# Reading a nanobody interface on the arginine repressor, one substitution at a time

The target is the arginine repressor from Enterobacterales.

Target sequence: MRISRLSSEKEQRQLELCQQLISHKSYHSQEQLRCDLKQHGFEAISQSTVSRLLKLLGVIKLRNAKGQKIYALSPLSLPKPNAARSVSEMVISVEHNSEFVMVHTVAGYGKAIAKILDHHAMAEILGVVAGSSVVWIAPREIRKTAQVHSRIVRVLGLT

Starting nanobody sequence, numbered sequentially along the chain: QVQLQESGGGLVQAGGSLRLSCAASGSDSSIQMGGWYRQAPGKQREFVAISINRGTRYAGSVKGRFTISRDNAKNTVYLQMNSLEPEDTAVYYCNVFIDDRRYWGQGTQVTVSA

Modelled complex:
Amino acid sequence: MRISRLSSEKEQRQLELCQQLISHKSYHSQEQLRCDLKQHGFEAISQSTVSRLLKLLGVIKLRNAKGQKIYALSPLSLPKPNAARSVSEMVISVEHNSEFVMVHTVAGYGKAIAKILDHHAMAEILGVVAGSSVVWIAPREIRKTAQVHSRIVRVLGLT
Amino acid sequence: QVQLQESGGGLVQAGGSLRLSCAASGSDSSIQMGGWYRQAPGKQREFVAISINRGTRYAGSVKGRFTISRDNAKNTVYLQMNSLEPEDTAVYYCNVFIDDRRYWGQGTQVTVSA
Repeated sequence: MRISRLSSEKEQRQLELCQQLISHKSYHSQEQLRCDLKQHGFEAISQSTVSRLLKLLGVIKLRNAKGQKIYALSPLSLPKPNAARSVSEMVISVEHNSEFVMVHTVAGYGKAIAKILDHHAMAEILGVVAGSSVVWIAPREIRKTAQVHSRIVRVLGLT
Repeated sequence: QVQLQESGGGLVQAGGSLRLSCAASGSDSSIQMGGWYRQAPGKQREFVAISINRGTRYAGSVKGRFTISRDNAKNTVYLQMNSLEPEDTAVYYCNVFIDDRRYWGQGTQVTVSA
């Protein structure tokens, strides 16, 4: 457990720094980003680690007005990564009635859960609305509500 | 405190049209989900239509005849009912999701005579 905990703490710091750097600078390659991560204390960081960090952050490539590639955070990014606060830890229950699937969450996490569901672009969902601690999911077909419930449980990592 | 005011019901001949309205007051928030349900005498309340995000869903018995819509500036949900049939006779209830809760209207009677 000690090795796993240290790796998680190191990875969390790497991810936070990576997000900060991309938010404040224009990078045109992963190597430029890697160099800055090395300068901020991650001397041994590999390109494969940088690629994984970019994937976890939901970073997309864009072209600026000069035609240069830049890296930007996606508006549909997953909730801030925190190994101690995974998506499954913020969910209290996933229930359904005859018409809706309802996700109950820790207060303040409803919209974050809704963003995750929207990111998965599930064709069987008609729509999602969220409050502070509850998310309502309308299936496109009422008769498939139980199937939609099962898929939401899997998407949220509760299986 | 959110309050719903339903209107637009009444008596109409078969083949006619009515437009139901459901206005939400007492909140600064917009309606996120609006829907209509109905209950005929001696029957269970049944689904009619829902508007959520940009999607709509209709009960099979009303599809093509009824249209749900929303006006966010007025915080109002509408149900346009065309080609009405005697089987559409019921008390119609609006249901909205606003301020993290679902609210039900008091119902409005629609009666379709042969």

Every structure and every outcome described here comes from computation, not from a laboratory measurement.

## Q32→G

The first mutant changes one residue in CDR1 of the nanobody, replacing glutamine 32 with glycine. It is predicted to bind more tightly than the starting design, and it becomes the reference for what follows.

In the starting design, Q32 packs against the target's V129, and its side chain hydrogen-bonds to the backbone of the target's A130. Glycine has no side chain to do either, and G32 makes only slight contact with V129. The gains appear in CDR3, where the binder's D100 now packs on S132 and hydrogen-bonds to S133, both to its backbone and to its side chain. A plausible reading is that the smaller residue leaves room for a closer fit nearby, which more than repays the lost hydrogen bond.

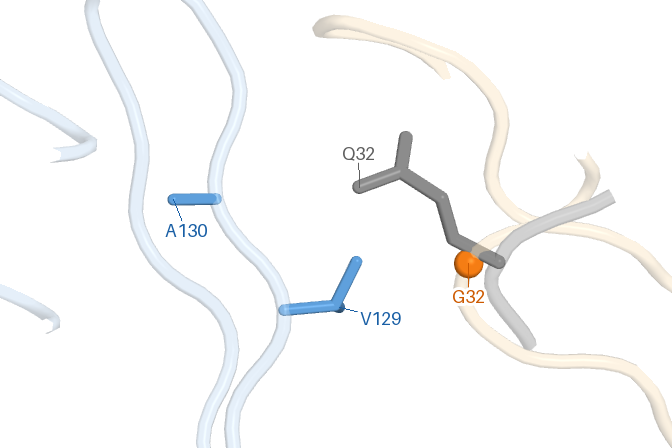
Q32→G in CDR1, with the old side chain in gray, the new residue in orange and the target's V129 and A130 in blue. Each close-up shows one of several predicted models, with close polar atoms joined by dashes; the text goes by what most predictions agree on, which may be fewer bonds.

## G32→K and D100→P

This mutant carries two substitutions: lysine for G32 in CDR1, and proline for D100 in CDR3. The predicted effect is negative, so the reference stays as it was.

K32 does gain something, since its long chain packs on the target's V129. The losses are at position 100. In the reference, D100 packs on G131, S132 and V134 and hydrogen-bonds to S132 and S133; P100 keeps only a faint contact with V134. The neighboring F97 also loses its packing on V134. Proline's side chain cannot form hydrogen bonds, which probably accounts for much of the drop, though the two changes are not tested separately.

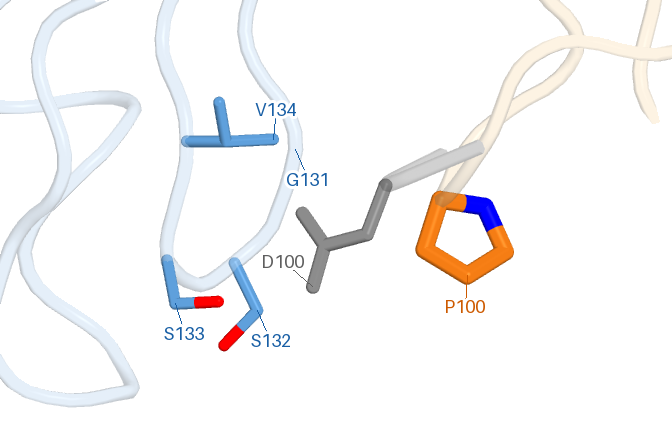
D100→P in CDR3, beside the target's G131, S132, S133 and V134.

## G55→D and F97→G

Here aspartate replaces G55 in CDR2, and glycine replaces F97 in CDR3. The mutant is predicted to bind much more weakly, and the reference is kept.

The two positions differ in how much they do. G55 only grazes the target's L126, whereas F97 packs on V129, A130, V134 and W136, a largely hydrophobic surface. The model does not place this mutant reliably, so no new contacts can be read. Removing the whole aromatic side chain at 97 likely costs hydrophobic contact, but the added charge at 55 may contribute too.

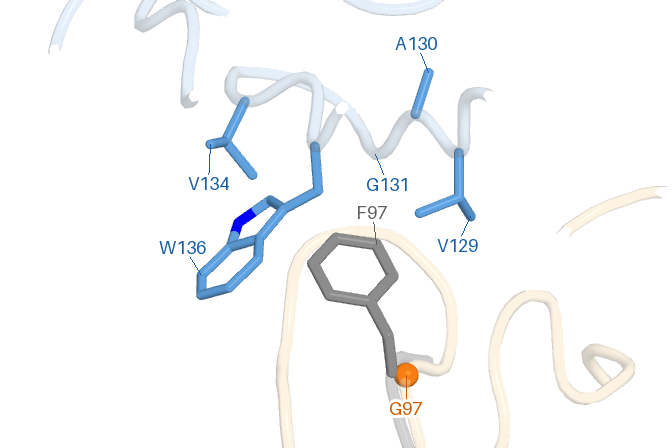
F97→G, laid onto the reference's pose, with the target's V129, A130, G131, V134 and W136.

## R57→Y and R102→S

Both substitutions in this mutant remove an arginine: R57 in CDR2 becomes tyrosine, and R102 in CDR3 becomes serine. Together they are expected to reduce affinity sharply, and they are not carried forward.

In the reference, R57 hydrogen-bonds to the backbone of the target's P139 and packs on I142. R102 forms a salt bridge with the target's E99 and packs on F100 and W136. The mutant's binding pose is too uncertain to show what replaces these contacts. Serine is short and uncharged, so it cannot pair with E99 as arginine does; that is a likely part of the loss, while the share due to R57→Y remains unknown.

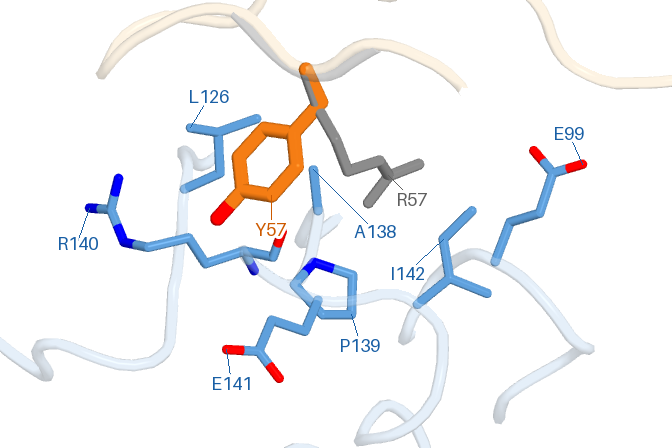
R57→Y, laid onto the reference's pose, with the target's E99, L126, A138, P139, R140, E141 and I142.

## M33→F and F97→L

This mutant places phenylalanine at M33 in CDR1 and leucine at F97 in CDR3. The pair is predicted to bind more tightly, and the mutant becomes the new reference.

M33 packs on the target's F100; F33 keeps that contact and adds W136. Position 97 moves the other way, since L97 packs on W136 alone and gives up V129, A130 and V134. Elsewhere, the binder's D99 gains a hydrogen bond to the backbone of S132, and D100 gains one to the S132 side chain. Smaller losses come with these: I52 no longer packs on V128, nor D100 on S132. An aromatic residue at 33 suits neighbors that are themselves aromatic, which may help explain the gain, but the two substitutions arrive together and cannot be ranked.

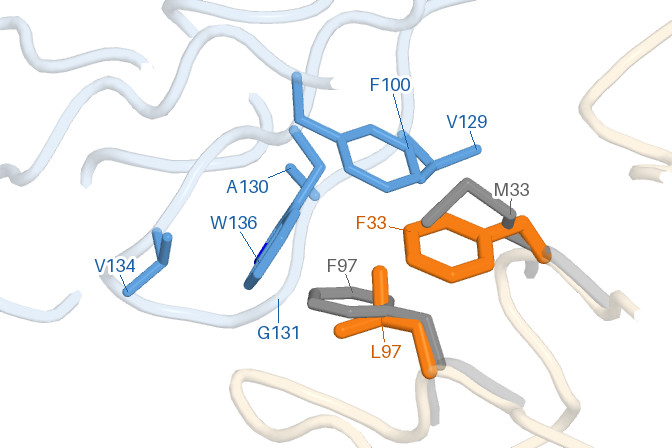
M33→F and F97→L, with the target's F100, V129, A130, G131, V134 and W136.

## F33→Y and R102→T

Tyrosine now replaces F33 in CDR1, while threonine replaces R102 in CDR3. This mutant is predicted to bind far more weakly, leaving the reference unchanged.

Y33 still packs on the target's F100 and W136, just as F33 does. T102 is a different matter: it retains packing on W136 but loses F100 and the salt bridge with E99. The damage extends along CDR3, where the hydrogen bonds from D99 and D100 to S132 disappear along with D100's packing on S133, although L97 picks up V129. Because the contacts at 33 survive, the loss of arginine's positive charge opposite E99 looks like the larger problem. That remains an inference, since tyrosine's added hydroxyl is not tested alone.

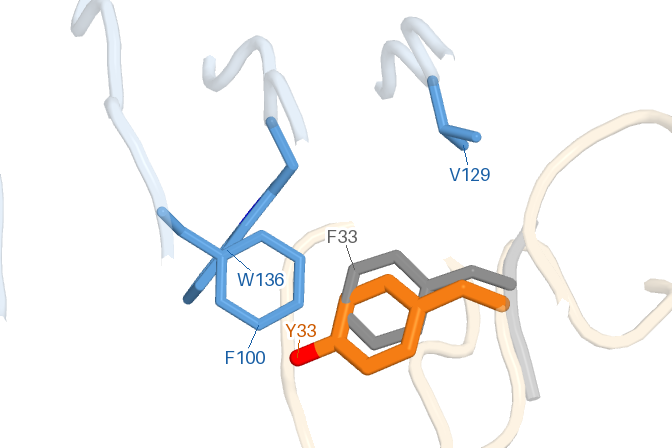
F33→Y in CDR1, with the target's F100, V129 and W136.

## I52→P and D100→N

This pair puts proline at I52 in CDR2 and asparagine at D100 in CDR3. The predicted effect is strongly negative, and the reference stands.

I52 lies against the target's L126, G127, V129 and A138, a mostly nonpolar patch. D100 packs on G131, S133 and V134 and makes a cluster of hydrogen bonds to S132, S133 and V134. With the mutant, the model commits to no particular arrangement at the interface. Asparagine resembles aspartate in size but lacks its negative charge, and proline is more rigid than isoleucine. Either difference could matter, and this mutant does not tell them apart.

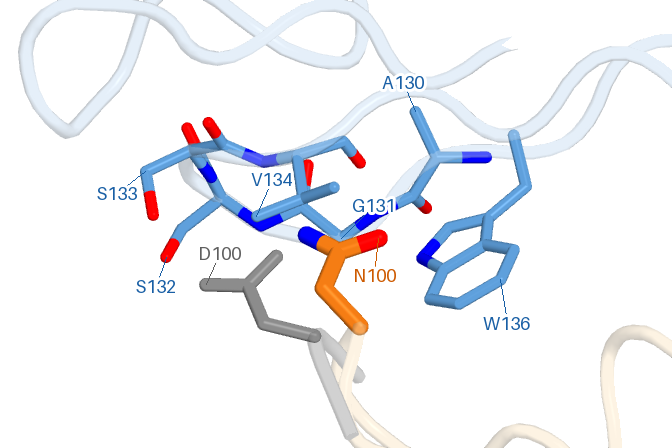
D100→N, laid onto the reference's pose, with the target's A130, G131, S132, S133, V134 and W136.

## I50→L and L97→Q

Leucine takes the place of I50 in CDR2, and glutamine takes the place of L97 in CDR3. The mutant is expected to enhance affinity, and it is carried forward as the reference.

The contacts hardly change. L50 packs on the target's F100, as I50 does, and Q97 packs on W136, as L97 does. D100 even loses its hydrogen bond to the S132 side chain, while keeping the one to that residue's backbone. Position 97 evidently tolerates a polar side chain that can still rest on W136, but the listed contacts do not explain why the prediction improves, or which substitution is responsible.

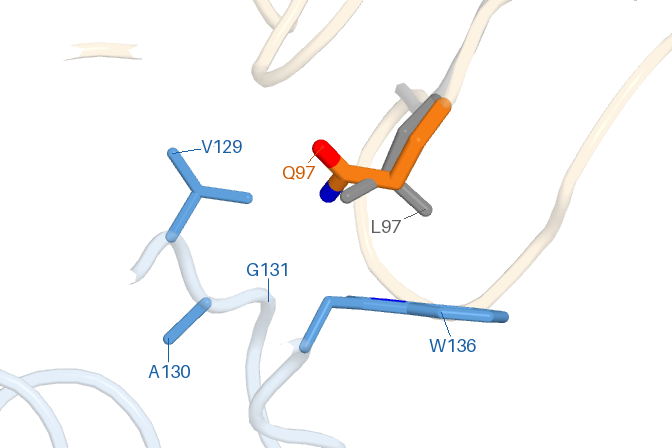
L97→Q in CDR3, with the target's V129, A130, G131 and W136.

## R54→G and D100→N

In this mutant, R54 in CDR2 becomes glycine and D100 in CDR3 becomes asparagine. It is predicted to bind much more weakly than the reference, which is retained.

R54 forms a salt bridge with D118, an acidic residue on a helix of the target. Glycine has no charge and no side chain, so that pairing cannot exist. D100 again loses its negative charge, at a site where it hydrogen-bonds to S132, S133 and V134. The predicted complex is not well defined, and the two losses are mixed together.

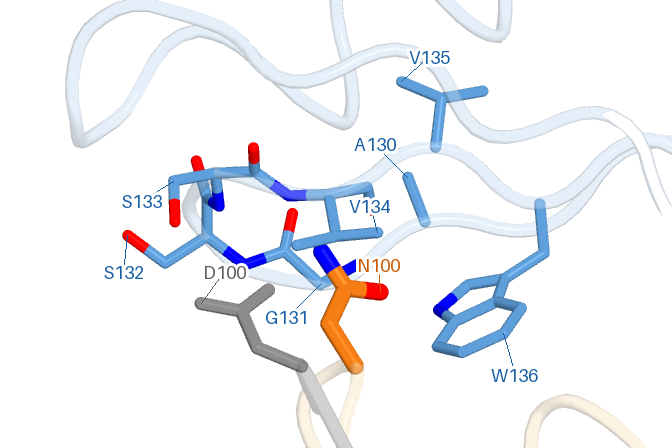
D100→N, laid onto the reference's pose, with the target's A130, G131, S132, S133, V134, V135 and W136.

## R54→V and D100→H

The same two positions change again, this time to valine at R54 and histidine at D100. Predicted affinity falls steeply, and neither substitution is kept.

Valine offers a side chain where glycine has none, but it is nonpolar and cannot form a salt bridge with the target's D118. Histidine can form hydrogen bonds, yet it is bulkier than aspartate and lacks its negative charge. No trustworthy pose emerges from which to read new contacts. The result is consistent with a need for arginine at 54, for aspartate at 100, or for both.

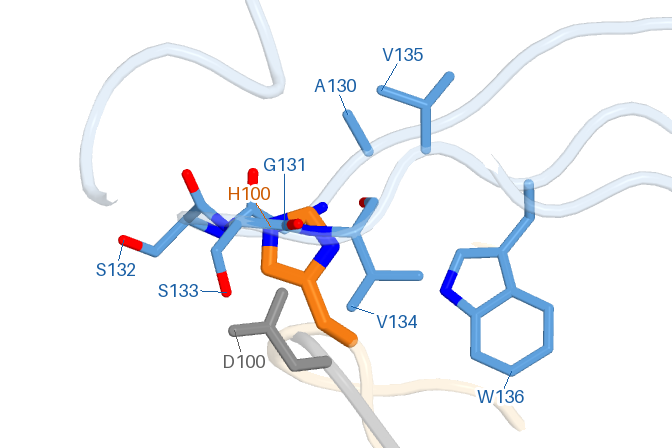
D100→H, laid onto the reference's pose, with the target's A130, G131, S132, S133, V134, V135 and W136.

## G32→F

A single substitution places phenylalanine at G32 in CDR1. The mutant is predicted to bind far more weakly, and glycine stays in the reference.

G32 makes only light contact with the target's V129. Phenylalanine might seem a natural partner for a valine, but the model finds no settled pose for it. The simplest inference is that its bulk does not fit here. With no other change in the mutant, the drop belongs to this position.

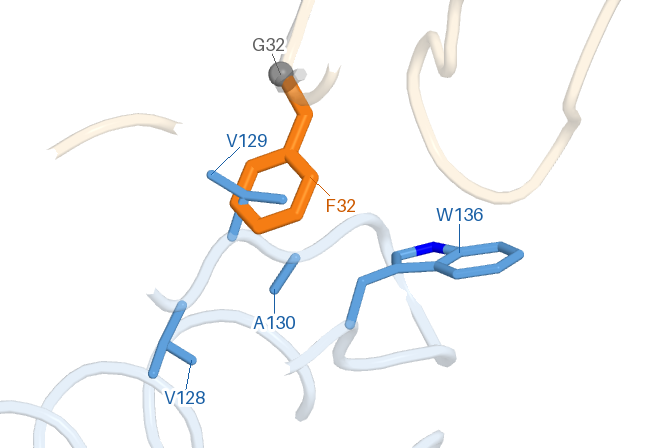
G32→F, laid onto the reference's pose, with the target's V128, V129, A130 and W136.

## R54→D

Aspartate replaces R54 in CDR2, with nothing else altered. The predicted effect is again strongly negative, so the reference does not move.

This substitution reverses the charge. The reference has a positive arginine facing the target's negative D118; the mutant would bring two negative groups together. Repulsion is a reasonable explanation, although the uncertain pose prevents a direct view of it. Unlike the earlier mutants at 54, this one isolates the position.

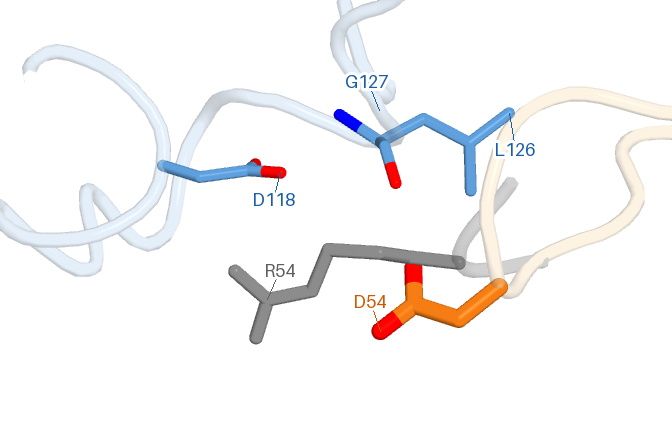
R54→D, laid onto the reference's pose, with the target's D118, L126 and G127.

## I52→K

Lysine replaces I52, also in CDR2 and also alone. It is expected to reduce affinity greatly, and isoleucine remains.

I52 packs on the target's L126, G127 and V129. Lysine brings a positive charge to this mainly nonpolar patch, where the contacts listed for I52 include no acidic partner. The likely cost is burying a charge without compensation, though the model offers no dependable pose to confirm it.

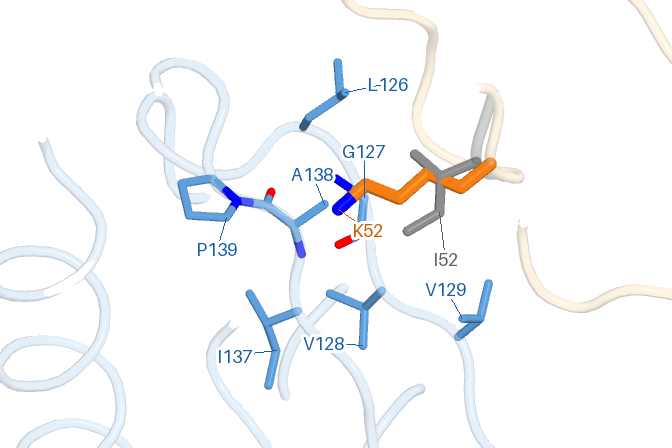
I52→K, laid onto the reference's pose, with the target's L126, G127, V128, V129, I137, A138 and P139.

## T56→M

Methionine replaces T56, another CDR2 residue. Predicted binding is essentially unchanged, and the substitution is not carried forward.

T56 sits at the margin of the interface, just touching the target's L126, and M56 does no more. Yet the modelled contacts shift nearby: N53 no longer packs on V129, and R54 loses its salt bridge with D118. Those losses would suggest weaker binding, so the contacts do not explain the flat result. They also warn against treating any one modelled contact as decisive.

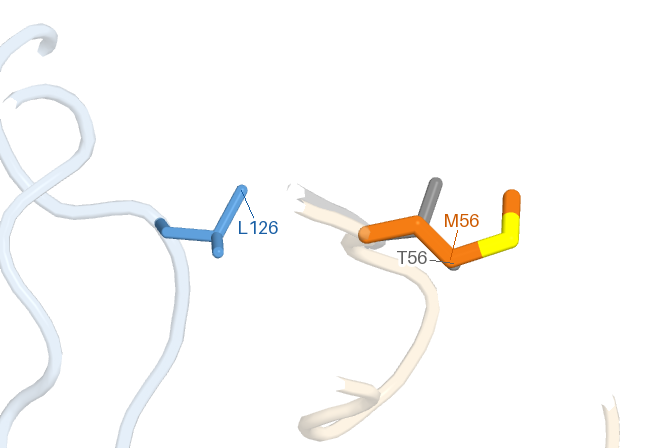
T56→M in CDR2, with the target's L126.

## N53→K and D100→K

Two lysines enter together, one at N53 in CDR2 and one at D100 in CDR3. The mutant is predicted to bind much more weakly, and the reference is unchanged.

N53 hydrogen-bonds through its side chain to the backbone of the target's V128 and packs on V129. D100 supplies the hydrogen bonds to S132, S133 and V134. Lysine is longer than either original residue, and at 100 it turns a negative charge into a positive one. That reversal is a likely contributor, but the pose is unclear and the effect of N53→K cannot be separated.

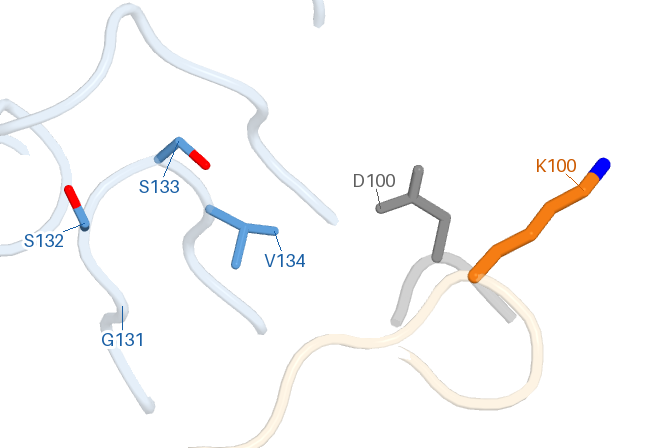
D100→K in CDR3, with the target's G131, S132, S133 and V134.

## G32→D and R102→Y

This mutant has aspartate at G32 in CDR1 and tyrosine at R102 in CDR3. It is predicted to bind far more weakly, and the reference holds.

Tyrosine could in principle pack near the target's F100 and W136, as R102 does, but it lacks the positive charge that pairs with E99. At 32, aspartate adds both size and charge where glycine barely meets V129. Either change may be harmful; the model yields no firm pose, and the mutant does not divide the blame.

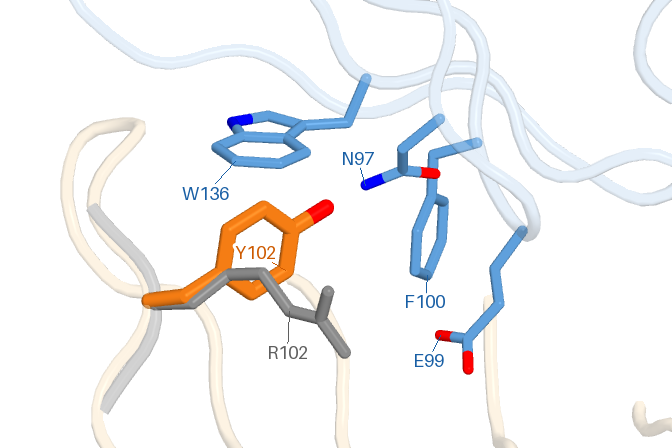
R102→Y, laid onto the reference's pose, with the target's N97, E99, F100 and W136.

## The final design

The best design is the reference set by I50→L and L97→Q. Relative to the start it carries G32, F33, L50 and Q97, and it is predicted to bind far more tightly than the starting nanobody.

Final nanobody sequence: QVQLQESGGGLVQAGGSLRLSCAASGSDSSIGFGGWYRQAPGKQREFVALSINRGTRYAGSVKGRFTISRDNAKNTVYLQMNSLEPEDTAVYYCNVQIDDRRYWGQGTQVTVSA

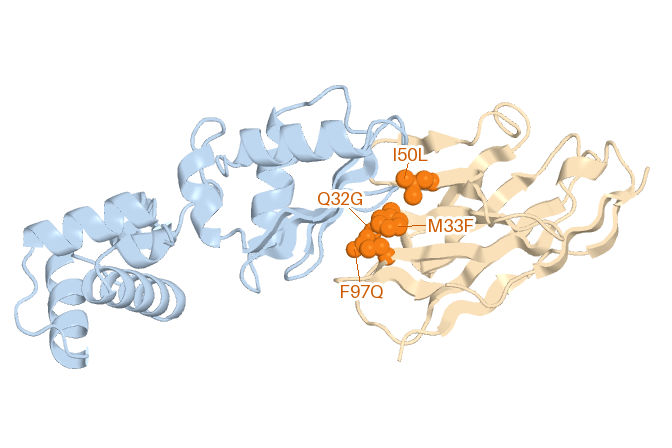
The whole final complex, with the target in pale blue, the binder in pale orange and the side chains that differ from the start shown as orange spheres.

## What this target wants from a binder

The predictions favor a nonpolar center framed by well-placed charges. At 52, isoleucine covers the target's L126, G127 and V129; lysine alone is predicted to be very harmful there, and proline fails in company. Position 33 favors an aromatic residue against F100 and W136, with phenylalanine the best supported, although it arrived with another change. Leucine at 50 meets F100.

The charged positions need matching partners. Arginine at 54 faces D118, and aspartate in its place is strongly disfavored. The exact worth of that salt bridge is less certain, because T56→M loses it in the model without a predicted penalty. Arginine at 102 pairs with E99, and serine, threonine and tyrosine all accompany large predicted losses. Aspartate at 100 serves the S132 to V134 stretch, where proline, asparagine, histidine and lysine all do poorly. At both 102 and 100, every test included a second substitution, so the case is consistent rather than proven. The same caution applies more strongly to R57 and N53, each changed only once and never alone.

Position 32 favors glycine: phenylalanine alone is predicted to be very damaging, and lysine and aspartate appear only in weaker mutants. Position 97 is more permissive, accepting leucine and then glutamine in improved designs, while glycine appears in a much weaker one. A side chain that can rest on W136 seems sufficient.

What to avoid, then, is bulk at 32, charge at 52, an acid at 54, and the loss of the native charge at 100 or 102.